# Shaping a minibinder against a bacterial carboxylesterase

The starting design is an 89-residue minibinder aimed at pimeloyl-ACP methyl ester carboxylesterase from Actinomycetes, or possibly one domain of that enzyme.

Target: MKPRIVFVHGLASSYESTWARYGWPELIEDLGGEAVPFELPGHGTSPIEPGDDAAAVDALLAFTAGNNADTAVGFSAGSLLLLRAAARKPDAFARLVLTGVGDGMWNSGEGLRRIADAFERDEPIEDPGLRMLATMARSAGNDPKKVSAFIRGVPRQPSPKALRAIEASVLIVLGDKDDVGPADALLGNLQTARLVSLPGTDHYKTPSDPRAFGAVSRFLSD

Starting design: MKSVKYLMLRAFARRFARYFKDDLGVSDDEYKIFFIENDDGTYTFELEYKDNLLFFVTFNDDDFEDDEDAYEKMNELFEIFVEIVTKYL

A model of the two together, with the target as the first chain:
Amino acid sequence: MKPRIVFVHGLASSYESTWARYGWPELIEDLGGEAVPFELPGHGTSPIEPGDDAAAVDALLAFTAGNNADTAVGFSAGSLLLLRAAARKPDAFARLVLTGVGDGMWNSGEGLRRIADAFERDEPIEDPGLRMLATMARSAGNDPKKVSAFIRGVPRQPSPKALRAIEASVLIVLGDKDDVGPADALLGNLQTARLVSLPGTDHYKTPSDPRAFGAVSRFLSD
Amino acid sequence: MKSVKYLMLRAFARRFARYFKDDLGVSDDEYKIFFIENDDGTYTFELEYKDNLLFFVTFNDDDFEDDEDAYEKMNELFEIFVEIVTKYL
Repeated sequence: MKPRIVFVHGLASSYESTWARYGWPELIEDLGGEAVPFELPGHGTSPIEPGDDAAAVDALLAFTAGNNADTAVGFSAGSLLLLRAAARKPDAFARLVLTGVGDGMWNSGEGLRRIADAFERDEPIEDPGLRMLATMARSAGNDPKKVSAFIRGVPRQPSPKALRAIEASVLIVLGDKDDVGPADALLGNLQTARLVSLPGTDHYKTPSDPRAFGAVSRFLSD
Repeated sequence: MKSVKYLMLRAFARRFARYFKDDLGVSDDEYKIFFIENDDGTYTFELEYKDNLLFFVTFNDDDFEDDEDAYEKMNELFEIFVEIVTKYL
């Protein structure tokens, strides 16, 4: 049986839009594995009701165990869900790839609230960035109101103590133009972690950057 | 098992082909990009228009100093492909 690797997409996205369209399943196949998608609560056809992070973490851990996987790859909100799962069960993963994640996400409550507010309203969204995100959400096959419910349920991210308990070997992949950065505090609180910085890459370009494919390939081949 | 260099170059070829389709609106039926691993361990990128070869380049592992050098060289190849295609648009 091929080793299975769990993929967790980003906020308002999907497995297809974050990963598969860029060739990540083919990369994993070329490495001798199989990519298996976990869809976030409130997204796509996920059977998991949004708004209850403890249930989302339970579901992710059960999905991972049910696939006999010990390795997972996340983007943005997907990376944070993986971190919360690993903090809850420190031996759940042997390896984690966390893309598009940084220290700024520990203080992002106001930004998340603005997204949720915009997604819940039936009125036109005036902010161009929020309008783009709403368009992306619908194009990825999401109901914005369910995505909003997911956002409302996002808890505080793991404490330094919780991060230090994580046993996984962690690769962080972060663009140097990604506003969620830097990742110095995150990196410093993980037992076994390293950072690959992508020069010139912003948040949304990270999963499609060929250098991310290279970095992940090296990490998973070790 | 495929090398890290192969996997990175293959990912770039996919990103390049997607740009043609999504950003330039070029039909997959007209322009084709091929990424080929040759028997001697070299890698070839080809650009075809209606089955006519317009351009190709071949790299070996030693043509790249590191990942950033490979990325930069692939960006240069990208610009060449864009220039060729835009002559026909």

The binder lays its first helix across a mostly helical surface, with the target's L27, P210 and F213 underneath and its charged R21, E26 and D30 alongside. A second binder helix forms salt bridges with the target's R211 and R218.

All structures here are computed, and each effect on binding comes from a calculated interface score rather than an experiment. Every variant is built on and compared with the working design, the best one so far.

## 1. L7→V, M8→K and A11→G

All three positions lie in the binder's first helix. L7 rests against the target's L27, D30 and L31, M8 against its P210 and R211, and A11 against its P210 and F213.

The variant underperforms in silico and has no reliable docked arrangement. Lost hydrophobic contact is a plausible cause, though the three mutations cannot be judged separately.

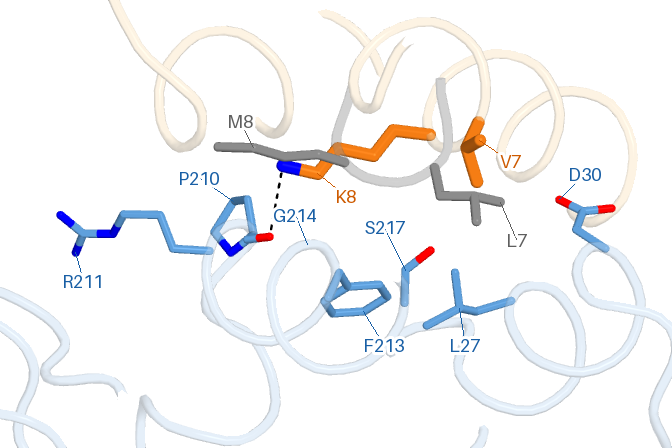
L7→V and M8→K near target L27, D30, P210 and R211, with old side chains gray, new ones orange and target residues blue. Only one of the repeated predictions is pictured each time, with dashes for its possible hydrogen bonds; the discussion ignores those that don't recur across predictions.

## 2. A11→G, F12→A and R14→G

Along the same helix, A11 and F12 share the target's P210, and A11 also meets its F213. R14 lies against target G23 and E26.

This combination is expected to be a weaker binder, and its placement is uncertain. Two flexible glycines may loosen the helix while the smaller side chains give up contact area.

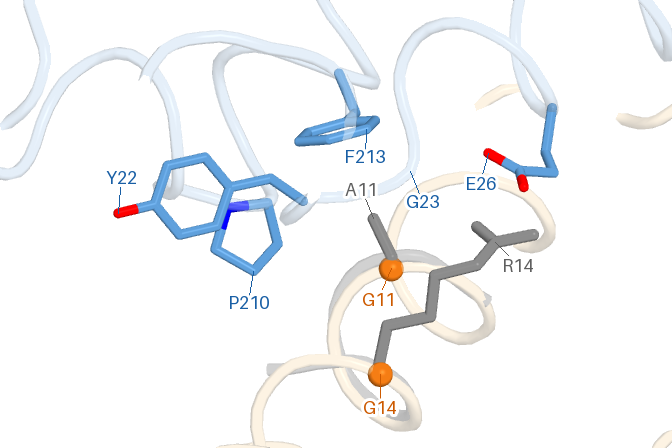
A11→G and R14→G laid onto the earlier pose, near target G23, E26, P210 and F213.

## 3. V4→L and L7→H

V4, early in the first helix, touches the target's G214, S217 and R218. One turn along, L7 covers target L27, D30 and L31.

The pair is far superior by the score and enters the working design. H7 meets target L27, D30 and S217, while L4 only grazes R218. Binder E68 gains contact with target P199, and K2 leaves target D30. Histidine may suit this partly greasy, partly polar spot, but either mutation could be responsible.

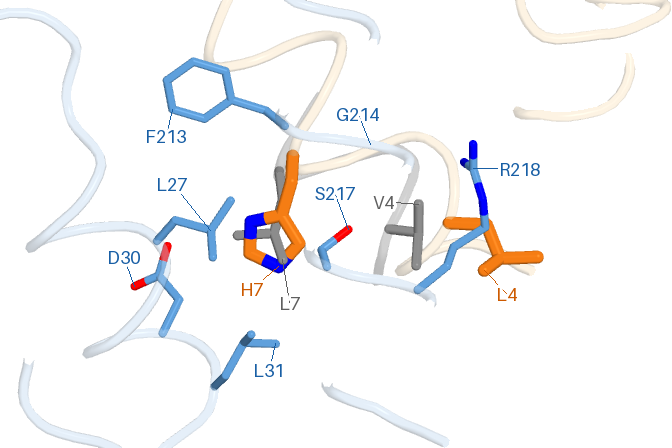
L7→H and V4→L among target L27, D30, S217 and R218.

## 4. A11→M

The binder's A11 points its lone methyl group at the target's P210 and F213.

Methionine here is predicted to be deleterious. It reaches additional target residues (Y22, W24, S208 and D209), but the binder shifts. Its N-terminal end gains contacts, while H7, M8 and R14 each lose one. The longer side chain probably fits only by displacing the helix.

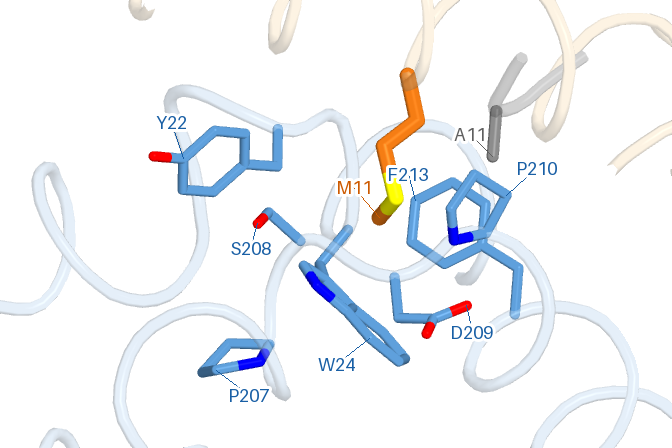
A11→M beside target Y22, W24, P210 and F213.

## 5. F12→A

F12, a large aromatic residue in the first helix, leans on the target's P210.

The alanine variant outperforms in silico and becomes the working design. A12 hardly reaches P210, and the binder moves: M1 and K2 engage target D30, and L4 meets target G214. H7, M8 and A11 lose their respective contacts with target S217, R211 and P210. Removing the ring may let the helix settle more comfortably, although similar exchanges accompanied the previous variant's decline.

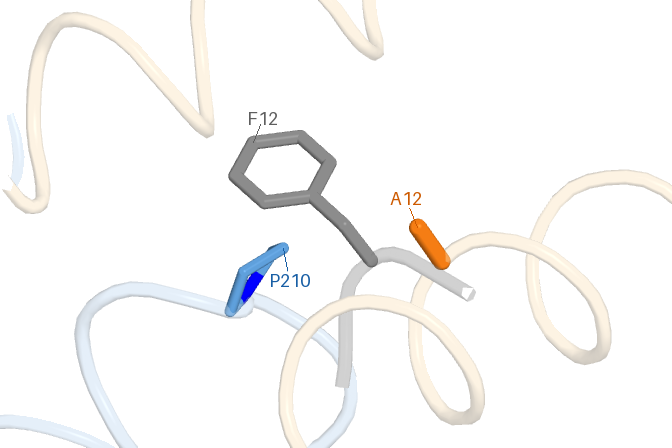
F12→A next to target P210.

## 6. K2→R, R14→S and D67→N

In the current pose, K2 in the N-terminal loop makes a backbone hydrogen bond to target D30. R14 hydrogen-bonds to the backbone of target R21 and touches target Y22. On the second helix, D67 pairs with target R218.

The triple mutant is expected to be a much weaker binder. R2 adds salt bridges to target E29 and D30, and S14 retains the arginine's contacts. However, N67 loses the salt bridge, and binder R10 lets go of the target's G23 backbone and E26. Those losses may outweigh the gains, with no single mutation clearly to blame.

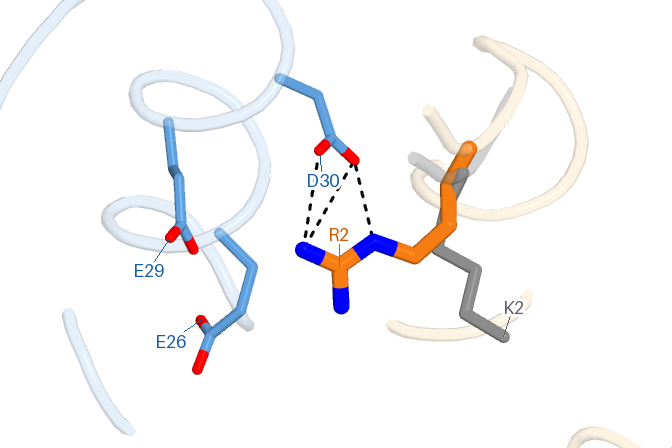
K2→R near target E26, E29 and D30.

## 7. A11→G

In the working design, A11 sits against the target's F213.

Glycine, this time on its own, is predicted to be strongly deleterious, leaving no trustworthy model of the complex. The missing methyl group probably matters both for filling space and for keeping the binder helical.

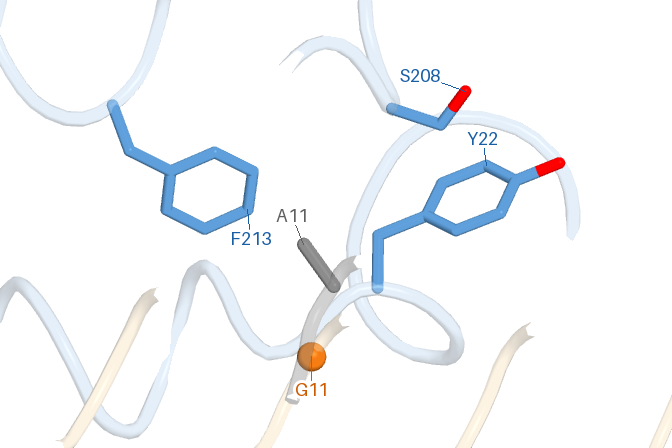
A11→G near target Y22, S208 and F213.

## 8. R10→L and D67→L

R10, in the first helix, hydrogen-bonds to the backbone of target G23 and lies along target E26. D67 supplies the salt bridge to target R218.

The double mutant is far inferior by the score and cannot be placed with confidence. A leucine side chain can form neither polar interaction, which may explain the drop, though each position's share is unknown.

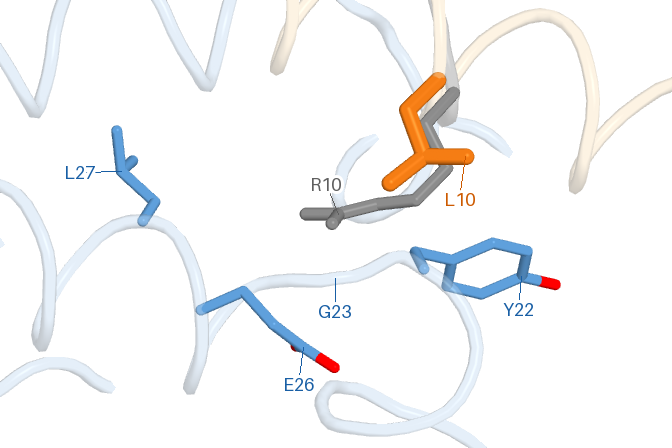
R10→L near target Y22, G23, E26 and L27.

## 9. R18→D

Late in the first helix, R18 hydrogen-bonds to target Y22 and sits close to another positive charge, target R21.

The charge reversal underperforms in silico. Yet D18 keeps the hydrogen bond and forms a salt bridge with R21, and binder R15 gains one with target D209. These apparently favorable contacts do not explain the result.

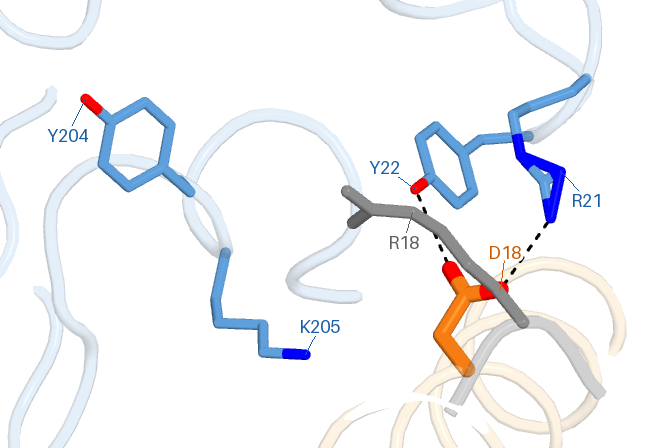
R18→D beside target R21, Y22, Y204 and K205.

## 10. H7→N

The binder's H7 now rests on the target's E26 and L27 and hydrogen-bonds to its D30.

With asparagine, the design is expected to be a far weaker binder, and no dependable pose emerges. An amide can also hydrogen-bond, so the size and flat surface of the histidine ring probably count as well.

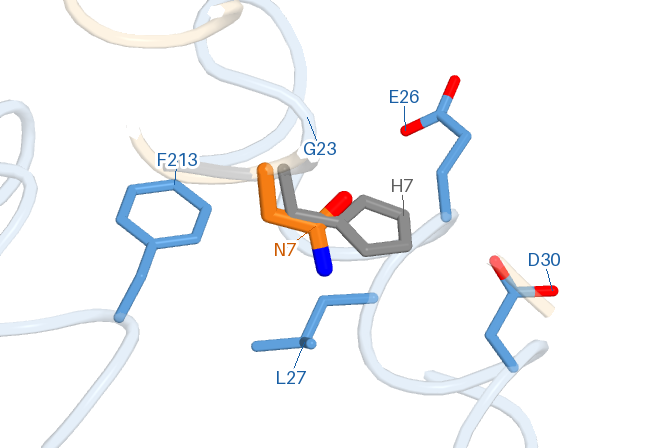
H7→N laid onto the earlier pose, near target E26, L27, D30 and F213.

## 11. L4→M and Y71→F

L4 nestles against the target's F213, G214 and S217. Y71, on the second helix, contacts target D209 and R211.

Together the mutations are predicted to be highly deleterious, and the docking becomes uncertain. Methionine is more flexible than leucine, and phenylalanine lacks a hydroxyl that could suit charged neighbors. Either difference might matter.

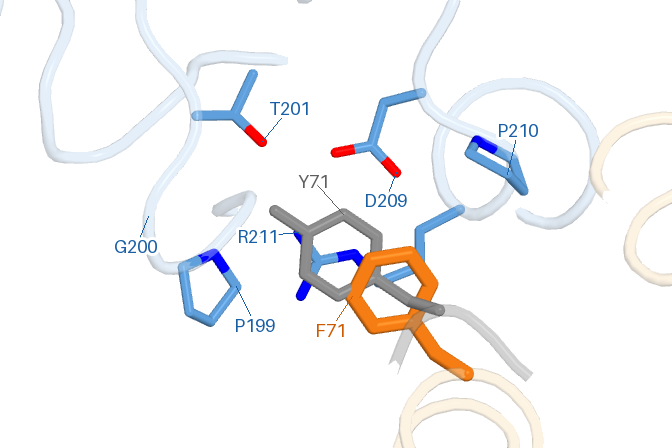
Y71→F near target P199, D209, P210 and R211.

## 12. D22→E

The binder's D22, at the far end of the first helix, has no steady target contact in the working design, though it paired with target R21 at the start.

Glutamate is superior by the score and is carried forward. E22 forms a salt bridge with R21, and binder R14 now lies against that arginine too. One extra methylene likely brings the negative charge within reach.

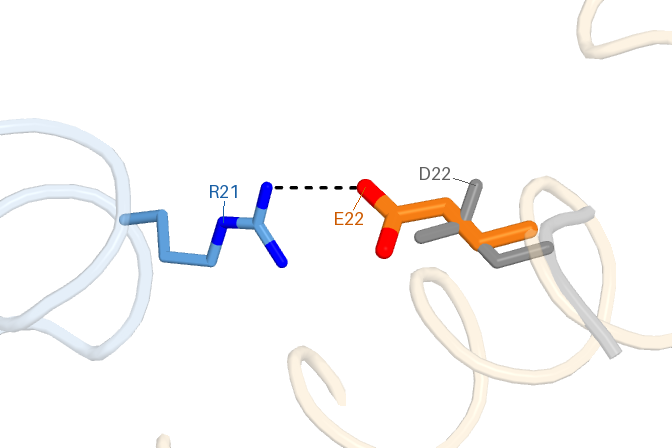
D22→E beside target R21.

## 13. A11→G and D28→E

A11 still touches target F213, while the binder's D28 sits in a loop with no consistent target partner.

This variant underperforms badly in silico, without a credible bound position. Glycine at position 11 produced a large drop by itself earlier, making it the likelier cause.

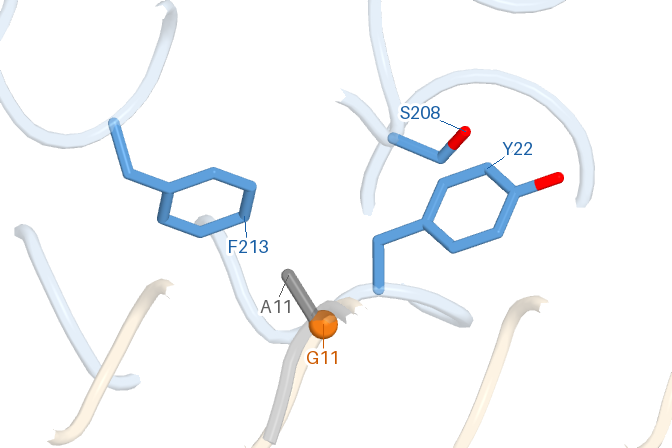
A11→G laid onto the earlier pose, near target Y22, S208 and F213.

## 14. E68→Q

E68, on the second helix, lies against the target's R211 and forms a salt bridge with it.

The glutamine variant is expected to be a much weaker binder. Q68 still hydrogen-bonds to R211, but the charge pairing is gone, and binder R14 loses its side-chain packing with target R21. Because the two amino acids are nearly identical in shape, the negative charge appears to be what matters.

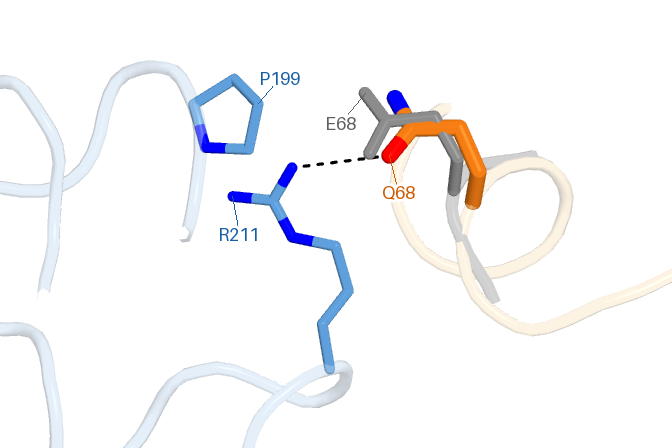
E68→Q near target P199 and R211.

## 15. A11→I

This mutation puts a branched hydrophobic side chain where A11 meets target F213.

The result is far inferior by the score, and the binder's position is unresolved. Isoleucine probably crowds the site and suits a helix less well. With glycine and methionine also scoring lower, the space seems sized for a methyl group.

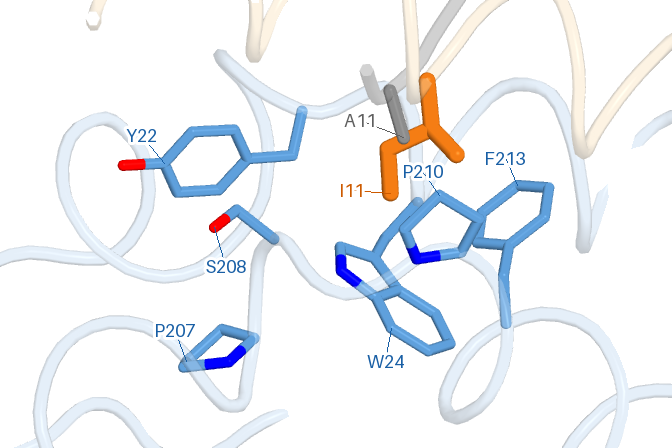
A11→I among target Y22, W24, P210 and F213.

## 16. M1→K

M1, at the tip of the binder's N-terminal loop, touches target D30.

Lysine is predicted to be neutral, so the working design stays unchanged. K1 only brushes D30. Opposite charges may gain little at a flexible chain end, where water competes for both.

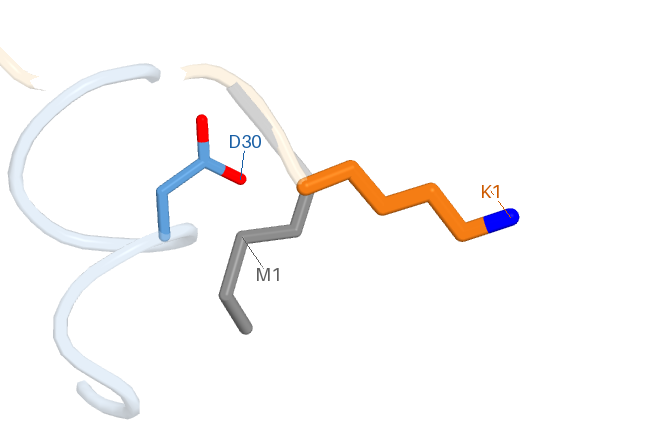
M1→K next to target D30.

## 17. M1→K, M8→Q and R15→G

M1 touches target D30, and M8 rests on target P210. Farther along the first helix, R15 contacts target S208 and lies near the like-charged target K205.

This set outperforms in silico and is kept. K1 and Q8 hydrogen-bond to the backbones of target D30 and P210, respectively, while G15 makes only slight contact with target Y22 and S208. H7 gains target F213, and A11 gains target S208.

Since M1→K alone was neutral, the gain probably involves the other mutations. Glutamine offers a polar partner to the backbone, and losing R15 may relieve repulsion, but their effects are not separated.

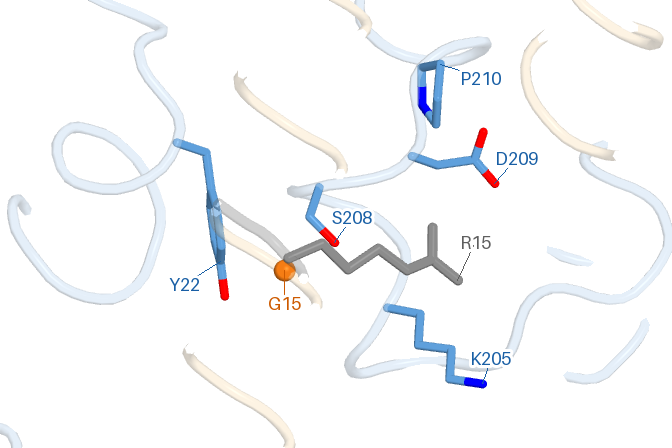
R15→G near target Y22, K205, S208 and D209.

## What this target wants from a binder

The best design overall carries M1→K, V4→L, L7→H, M8→Q, F12→A, R15→G and D22→E. It has a confidently modelled interface and is expected to be a much stronger binder than the starting design.

Final design: KKSLKYHQLRAAARGFARYFKEDLGVSDDEYKIFFIENDDGTYTFELEYKDNLLFFVTFNDDDFEDDEDAYEKMNELFEIFVEIVTKYL

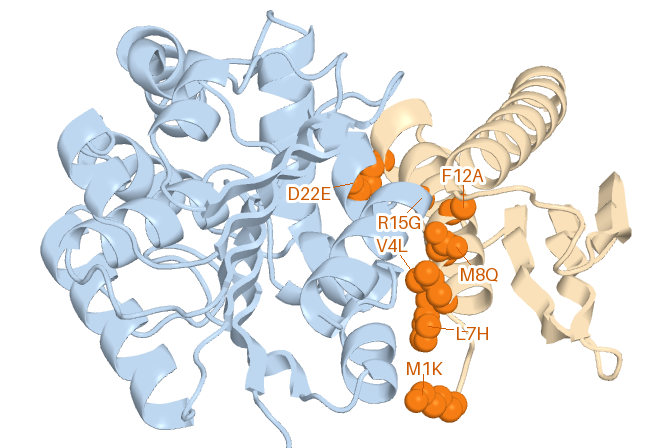
The final complex, with the target pale blue, the binder pale orange and side chains that differ from the start as orange spheres.

The predictions favor a first helix that fits closely over the target's L27, P210 and F213. Binder position 11 does best with alanine, position 12 prefers alanine to phenylalanine, and position 7 favors a histidine that both covers target L27 and hydrogen-bonds to target D30. L4, Q8 and G15 belong to the best design, though each arrived with other mutations.

Around that center, the predictions favor acids that reach the target's arginines: binder E22 for target R21 and binder E68 for target R211. Binder D67, paired with target R218, also looks worth keeping, as do R10, R14 and Y71, although these were only changed in combinations.

The changes to avoid, by the score, are shrinking or enlarging A11, replacing H7 with asparagine, neutralizing E68 and turning R18 into aspartate. That last case shows that an added salt bridge does not guarantee stronger predicted binding.